# Nanobody variants against an XRE family regulator

A tyrosine on a helix was the hub of this binding site, touched by the nanobody's CDR1, CDR2 and framework. The target was an XRE family transcriptional regulator from Eubacteriales. Nothing here was measured; every structure and outcome was predicted.

Target sequence: MKRRINNKRMFELMKKHCRGNYNLFGRELGVDPAHLYRFLNTGVGGGKKMLLALMKYCERHNLNFSYYLESD

Starting nanobody: QVQLQESGGGLVQPGGSLRLSCAASGFTFRSHAMNWVRQAPEKGLEWVSAIVGPGGEKYYKDSVKGRFTVSRDNAKNTLYLQMNSLKPEDAAQYYCAKYDWEGDRPLMYRGQGTQVTVSS

This is the structural model for those sequences.
């Protein structure tokens, strides 16, 4: 079963760890902040590049990556 | 109840300009990020721009950067989109949009839209 990013949990991660700042979180993830805004707020996007970016972010910050995925 | 009403569309020549407006009511306008989205015939809905937070950070789709400017007037509950250097590919029905959550997924509210036509 292919799991998708949980938009609300990822949004809450940005609020807690990056003060809700798309530019800061985008820089930390290595993604364009406009593309980050689009994904988090509209659900459009969030493919392989976004998944990999979030996984690497979680690894660097000792966060549980699977918590940020949709439940089965 | 959230109400959004777009206006300011019309017919312009390539290279021309238009300013769209969106009147908002039924929610605390200044507390919410506001978005512009558009839809051309037989195409899906396309996100264009957003203005976020009290600091008014602005985000744009790559193809409109430098040509479009989003702004808001919180005292008037109004969202704006200044569109300059318009191209035929910008022709679409434009909607202002507010997103909320339905569970863990975004839910969009929008108005009836305003038509932008770019003649060749």
């Amino acid at each position: 079963m292919k799991r998708r990013i949980n938009n609300k949990r990822m949004f809450e991660l940005m609020k807690k760890h990056c003060r809700g700042n798309y530019n800061l979180f985008g820089r930390e993830l290595g993604v364009d902040p406009a593309h980050l805004y689009r994904f988090l707020n509209t659900g459009v996007g969030g493919g392989k590049k976004m998944l990999l970016a979030l996984m690497k972010y979680c690894e660097r910050h000792n966060l549980n990556f699977s918590y940020y995925l949709e439940s089965d | 109840q959230v109400q959004l009403q777009e206006s300011g569309g019309g017919l312009v020549q390539p290279g021309g300009s238009l300013r769209l407006s969106c009147a908002a009511s039924g929610f605390t306008f200044r507390s919410h990020a506001m978005n512009w989205v558009r839809q051309a015939p037989e195409k899906g809905l396309e996100w264009v721009s957003a203005i976020v937070g009290p600091g008014g950070e602005k985000y744009y789709k790559d193809s409109v950067k430098g040509r479009f400017t989003v702004s808001r007037d919180n005292a008037k509950n109004t969202l704006y989109l200044q569109m300059n250097s318009l191209k035929p590919e910008d022709a679409a029905q434009y909607y202002c949009a507010k997103y909320d959550w339905e569970g863990d997924r975004p839910l969009m509210y929008r108005g009836q839209g305003t038509q932008v036509t770019v003649s060749s």

Numbering is sequential along each chain, with no antibody scheme, which makes that target tyrosine Tyr37. All changes were in the binder, and each candidate was built on the running best and compared with it.

## Candidate 1: arginine in place of Tyr59, tyrosine in place of Gly103

Summary for Arg59 with Tyr103: a large predicted setback, with no reliable pose. In CDR2, Tyr59 had rested against target Tyr22, Pro33, Ala34 and Tyr37, while Gly103 in CDR3 had grazed target Lys8. A flexible, charged arginine may suit that largely nonpolar patch poorly, though either change could have been responsible.

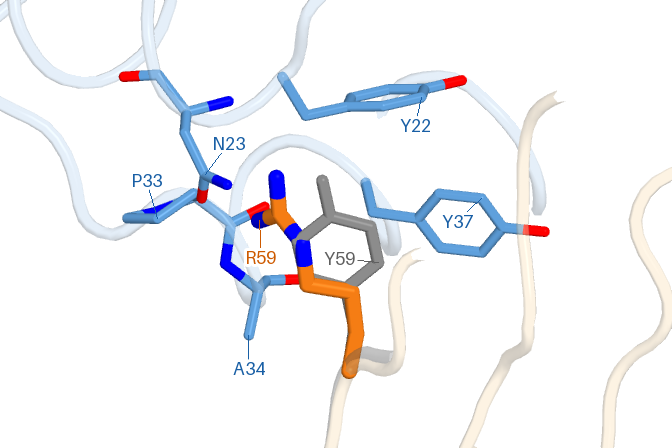
Arginine in place of Tyr59, overlaid on the earlier pose, with the old side chain gray, the new orange, and target residues including Tyr22 and Tyr37 blue. Dashes in these pictures mark polar contacts in a single prediction; the text follows the consensus of the predictions, so the two can differ.

## Candidate 2: aspartate in place of both Ala33 and Glu57

Bearing both aspartates, the binder was predicted to bind far more strongly, and became the running best. Asp33 in CDR1 kept alanine's contact with target Tyr37 and added a hydrogen bond, a natural pairing of carboxylate and phenol. The shorter Asp57 lost glutamate's hydrogen bond to target Asn23, which binder Tyr59 now touched. Binder Asn35 and Val52 eased away from Tyr37. Asp33 looked the likelier contributor, but was not tested alone.

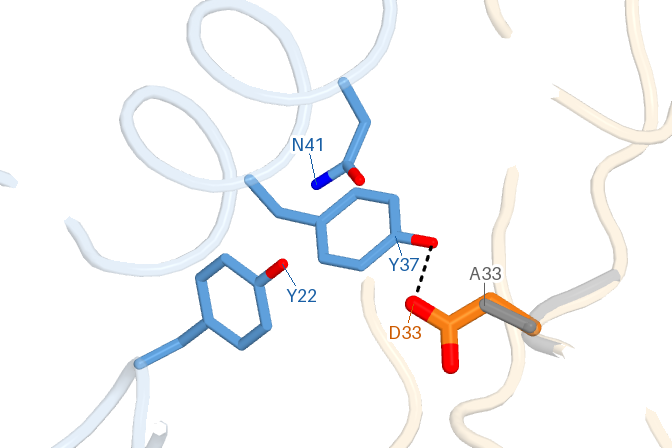
Aspartate in place of Ala33, beside target Tyr22, Tyr37 and Asn41.

## Candidate 3: valine in place of Tyr59, glycine in place of Asp104

The model said Val59 with Gly104 greatly weakened the interface, and it could not place the binder reliably. Valine probably fell short of the patch the ring had covered. Glycine also removed a side chain from a residue that had contacted target Asn6 and Lys8.

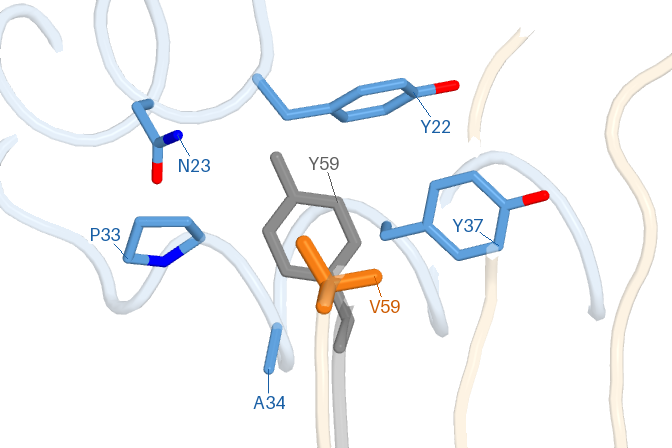
Valine in place of Tyr59, with target Tyr22, Pro33 and Tyr37.

## Candidate 4: glutamate in place of Asp57, glycine in place of Asp104

Computationally, the binder carrying Glu57 and Gly104 bound comparably to the running best, which was retained. Either acid at 57 only brushed target Asn23, though binder Tyr59 lost its hold there. Gly104 gave up target Asn6 but made backbone hydrogen bonds with Asn7 and Lys8, suggesting that the aspartate side chain was dispensable.

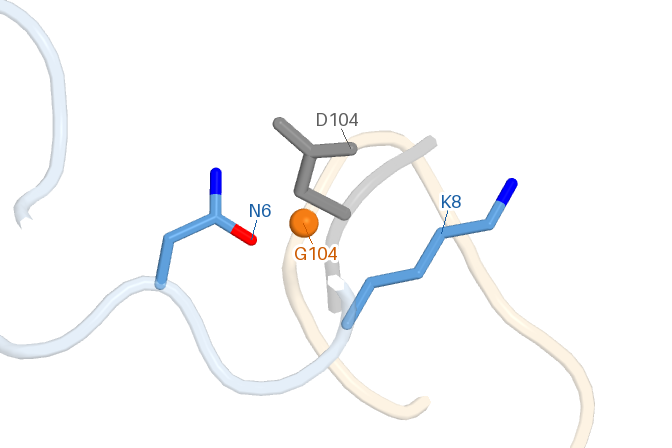
Glycine in place of Asp104, near target Asn6 and Lys8.

## Candidate 5: tyrosine in place of Ala50, histidine in place of Arg105

The predicted verdict on Tyr50 with His105 was a large setback, without a credible complex. Ala50 had sat directly against target Tyr37, possibly leaving no room for a ring. Arg105 had formed a salt bridge with target Glu70, which a shorter, mostly neutral histidine would struggle to keep.

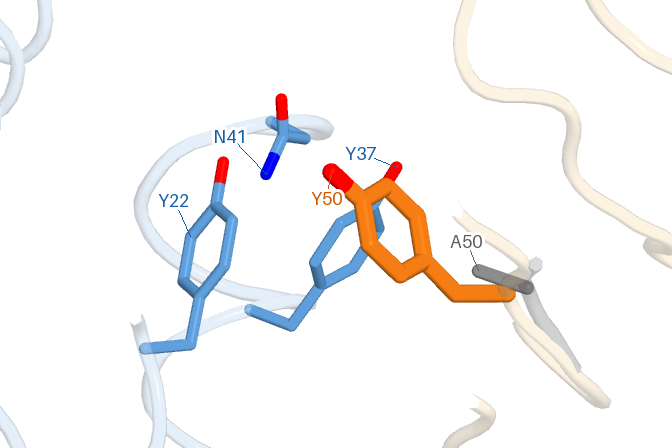
Tyrosine in place of Ala50, overlaid on the earlier pose near target Tyr22, Tyr37 and Asn41.

## Candidate 6: threonine in place of Asp33, leucine in place of Trp101

With Thr33 and Leu101, the binder was expected to bind far less strongly, and its placement was uncertain. Trp101 had spread its broad indole over target Asn7, Lys8 and Phe11, a span leucine probably could not match. The carboxylate bonded to target Tyr37 was gone too.

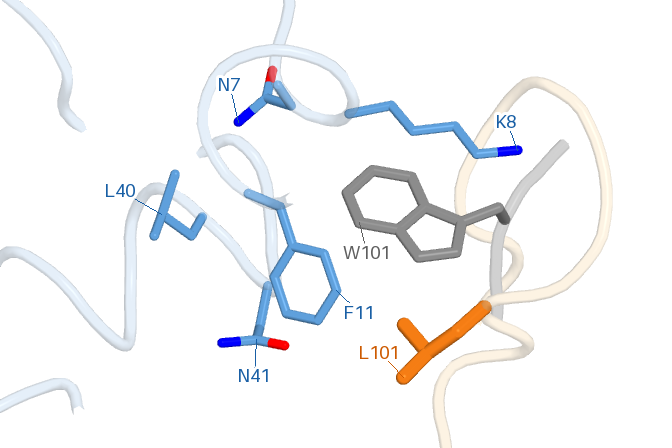
Leucine in place of Trp101, overlaid on the earlier pose near target Asn7, Lys8 and Phe11.

## Candidate 7: serine in place of Asp57, leucine in place of Tyr59

According to the model, Ser57 with Leu59 weakened the interface. Serine, like aspartate, scarcely reached target Asn23. Leucine held target Pro33, Ala34 and Tyr37 but lost Tyr22 and Asn23, so it apparently did only part of the ring's job. New contacts from binder Asn35, Trp47 and Val52 did not compensate.

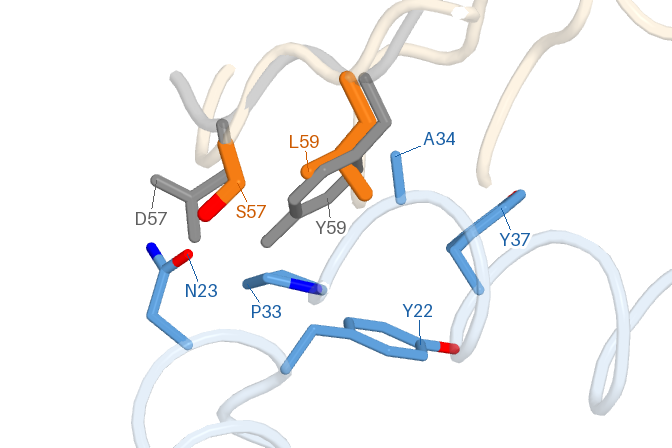
Leucine in place of Tyr59 and serine in place of Asp57, with target Tyr22, Asn23 and Tyr37.

## Candidate 8: tyrosine in place of both Asp104 and Pro106

In the calculations, the two tyrosines compared very unfavorably with the running best. Tyr106 gained hydrogen bonds to target Asn7 and the backbone of Phe39 and Leu40. However, Tyr104 made no lasting contact, binder Trp101 lost target Phe11, and binder Arg105 lost its salt bridge. The local gains seemingly came at the expense of the surrounding CDR3.

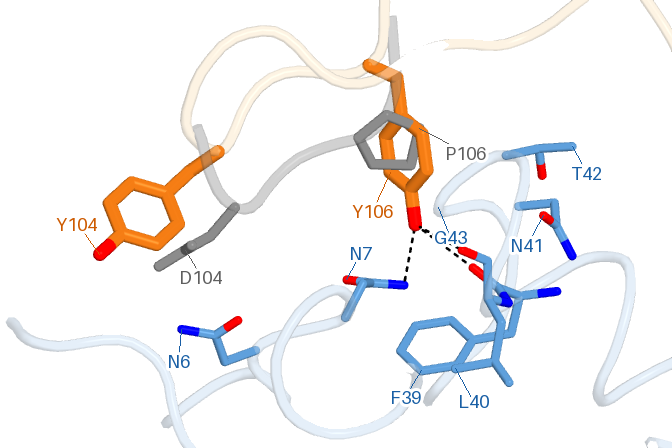
Tyrosines in place of Asp104 and Pro106, with target Asn6, Asn7, Phe39 and Leu40.

## Candidate 9: valine in place of Asp33, tryptophan in place of Arg105

Summary for Val33 with Trp105: a severe computed setback, leaving no dependable pose. Valine's side chain cannot hydrogen-bond to target Tyr37, and tryptophan cannot form a salt bridge with target Glu70. Either loss may have mattered.

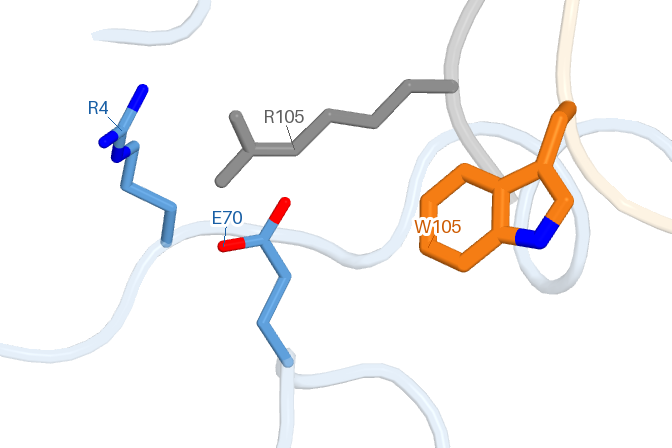
Tryptophan in place of Arg105, overlaid on the earlier pose near target Arg4 and Glu70.

## Candidate 10: leucine in place of Asp33, threonine in place of Ala50

Bearing Leu33 and Thr50, the binder had much weaker predicted binding and no settled position. Both original residues had touched target Tyr37. The branched replacements plausibly crowded that ring, besides removing the aspartate's hydrogen bond.

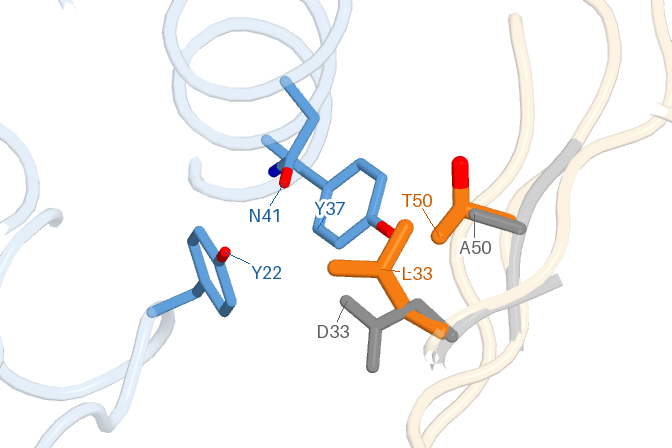
Leucine in place of Asp33 and threonine in place of Ala50, overlaid on the earlier pose around target Tyr37.

## Candidate 11: lysine in place of Asn35, glutamine in place of Trp101

The model said Lys35 with Gln101 sharply weakened the interface, and offered no trustworthy structure. Asn35 had lain at the edge of target Tyr37, where a long, charged lysine might be hard to bury. Glutamine lacked the aromatic face that had met target Phe11.

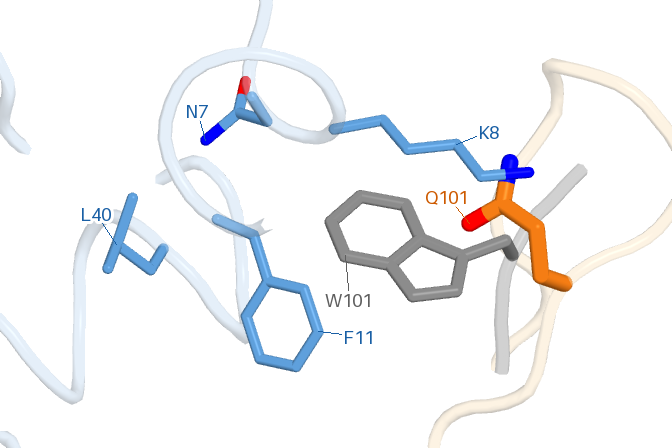
Glutamine in place of Trp101, overlaid on the earlier pose near target Asn7, Lys8 and Phe11.

## Candidate 12: phenylalanine in place of Asp33, tryptophan in place of Gly103

Computationally, the binder carrying Phe33 and Trp103 fared far worse than the running best and did not dock convincingly. Phenylalanine replaced a polar partner of target Tyr37 with bulk, while tryptophan may have restricted the loop where glycine had skimmed target Lys8.

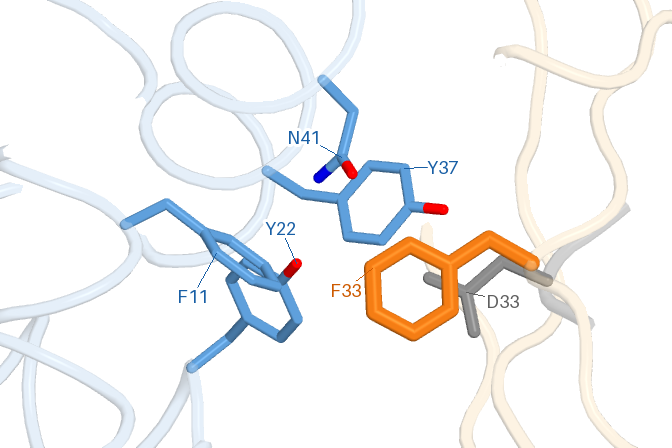
Phenylalanine in place of Asp33, overlaid on the earlier pose near target Phe11, Tyr22 and Tyr37.

## Candidate 13: tyrosine in place of Asn35, threonine in place of Pro106

For Tyr35 with Thr106, the prediction was a major setback, with the binding geometry unresolved. Tyrosine may have been too large beside target Tyr37. Pro106 had lain against target Asn7, Asn41 and Thr42, but the effect of replacing it could not be separated.

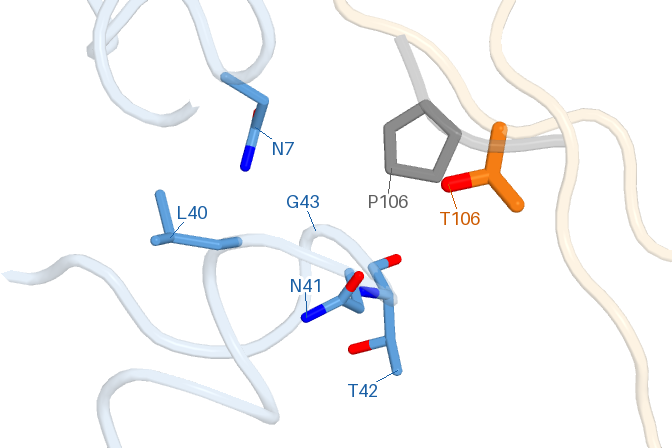
Threonine in place of Pro106, overlaid on the earlier pose near target Asn7, Asn41 and Thr42.

## Candidate 14: phenylalanine in place of Tyr59, proline in place of Asp104

With Phe59 and Pro104, the binder was predicted to bind less strongly. Phenylalanine kept the nonpolar patch but lost target Asn23. Pro104 made backbone hydrogen bonds with target Asn7 and Lys8 but none to Asn6, and binder Pro106 slipped off Asn7. Lost polar contacts or a stiffer loop could have explained the decline.

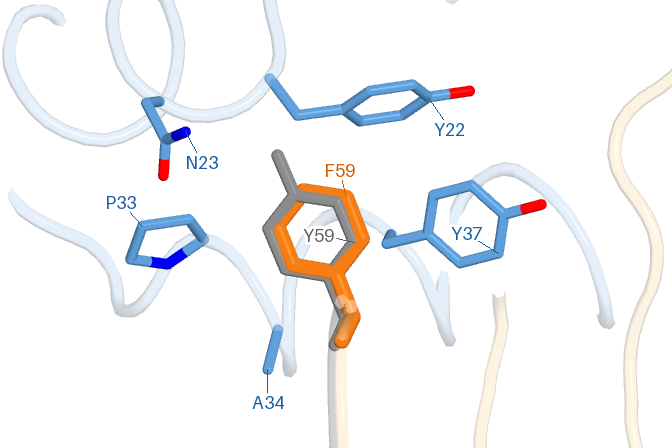
Phenylalanine in place of Tyr59, with target Tyr22, Asn23 and Tyr37.

## Candidate 15: leucine in place of both Ala50 and Tyr59

In the model, the two leucines greatly weakened the interface, and no clear pose emerged. Leu59 had still allowed docking in candidate 7, so extra bulk at position 50, against target Tyr37, was a plausible further burden.

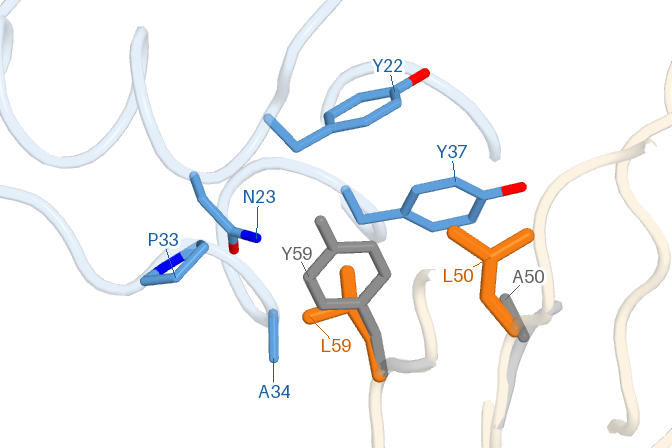
Leucines in place of Ala50 and Tyr59, overlaid on the earlier pose near target Tyr22, Pro33 and Tyr37.

## Candidate 16: phenylalanine in place of Tyr59, arginine in place of Pro106

Computationally, the binder carrying Phe59 and Arg106 bound favorably compared with the running best, and replaced it. Phe59 lost the hydrogen bond to target Asn23 but kept all of tyrosine's packing. Arg106 touched only target Asn41. Binder Asn35 and Asp57 gained hydrogen bonds to target Tyr37 and Asn23 respectively, while binder Tyr99 left Asn41 and Asp104 left Asn6. Since Phe59 also appeared in the poorer candidate 14, the gain may have reflected how this pair resettled the interface.

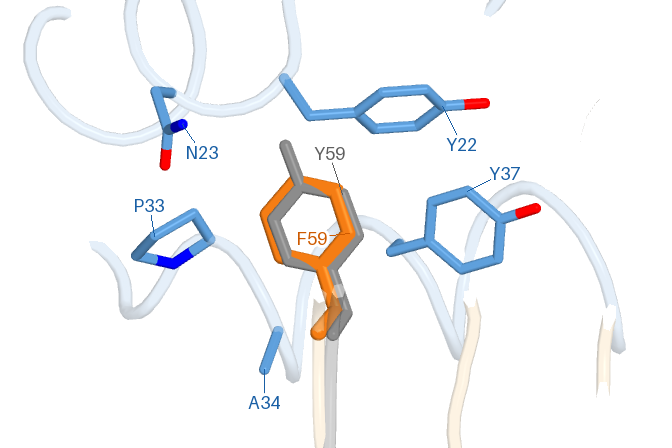
Phenylalanine in place of Tyr59, among target Tyr22, Asn23, Pro33, Ala34 and Tyr37.

## Candidate 17: valine in place of Phe59, arginine in place of Gly103

Summary for Val59 with Arg103: a large predicted setback, with no firm placement. Valine again removed the ring from the patch around target Pro33. Gly103 had by now formed a backbone hydrogen bond to target Lys8, and arginine could have distorted the loop or repelled that lysine.

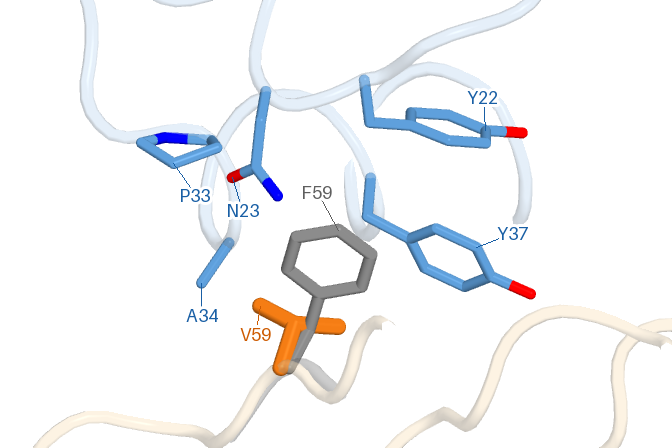
Valine in place of Phe59, overlaid on the earlier pose near target Tyr22, Pro33 and Tyr37.

## Candidate 18: phenylalanine in place of Asp33, valine in place of Trp101

Bearing Phe33 and Val101, the binder was expected to bind much less strongly and lacked a convincing pose. The pair removed both the carboxylate at target Tyr37 and the indole at target Phe11, probably undermining separate anchors at once.

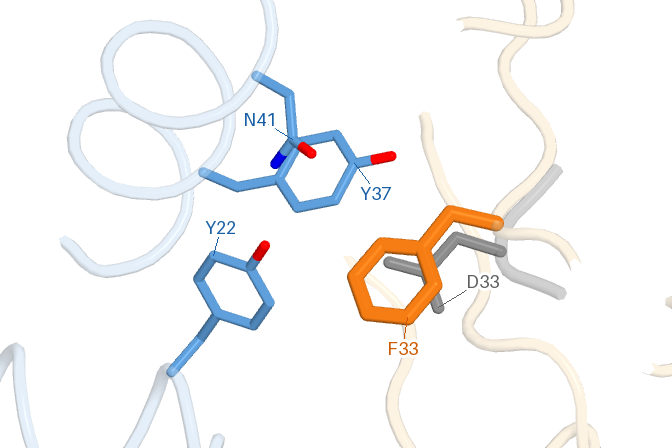
Phenylalanine in place of Asp33, with target Tyr22, Tyr37 and Asn41.

## Candidate 19: histidine in place of Asp57, glutamine in place of Trp101

The model said His57 with Gln101 weakened the interface severely. Histidine preserved the hydrogen bond to target Asn23. Glutamine traded tryptophan's coverage of target Asn7, Lys8 and Phe11 for a hydrogen bond to Asn41, apparently a poor exchange. Binder Asn35 also lost target Tyr37, and Phe59 lost Asn23.

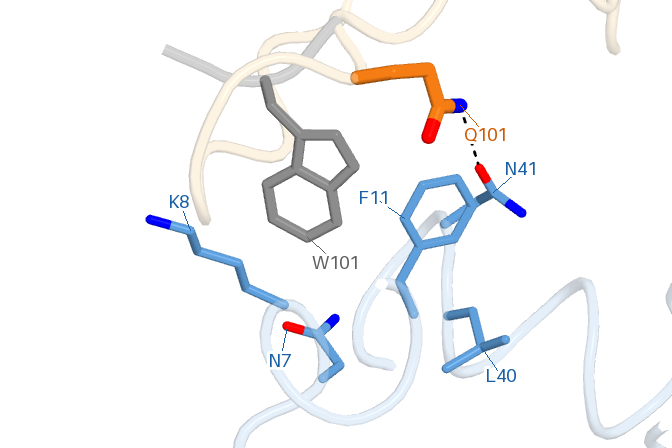
Glutamine in place of Trp101, with target Asn7, Lys8, Phe11 and Asn41.

## The overall best and what this target wanted

Candidate 16 was the overall best. It carried Asp33, Asp57, Phe59 and Arg106, and was predicted to bind far better than the start, with a confidently modelled interface.

Final sequence: QVQLQESGGGLVQPGGSLRLSCAASGFTFRSHDMNWVRQAPEKGLEWVSAIVGPGGDKFYKDSVKGRFTVSRDNAKNTLYLQMNSLKPEDAAQYYCAKYDWEGDRRLMYRGQGTQVTVSS

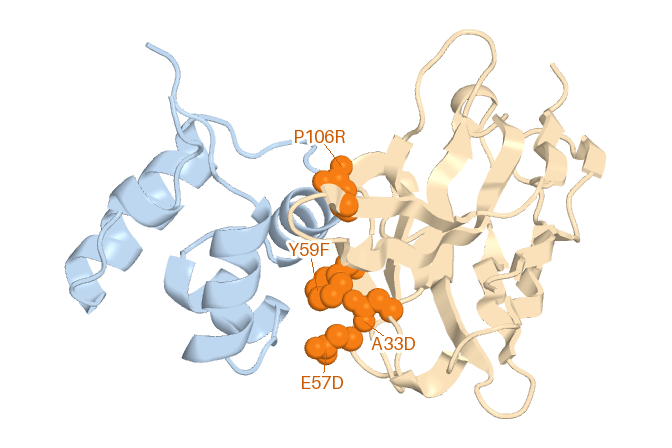
The final complex, with the target pale blue, the binder pale orange and side chains differing from the start as orange spheres.

Because changes came in pairs, single-position preferences remained inferences. The predictions favored surrounding target Tyr37 with aspartate at binder position 33 and compact Asn35 and Ala50, alongside framework Trp47, which was never varied. They also favored an aromatic ring at 59, with the hydroxyl optional, and tryptophan at 101 across target Asn7, Lys8 and Phe11. Glycine was preferred at 103. There was more latitude for either acid at 57, aspartate or glycine at 104, and arginine at 106 when paired with Phe59.

The predictions argued against nonpolar or branched residues at 33, added bulk at 35, 50 or 103, nonaromatic residues at 59 or 101, and replacing Arg105. Extra hydrogen bonds did not rescue candidates that gave up the aromatic contact with target Phe11.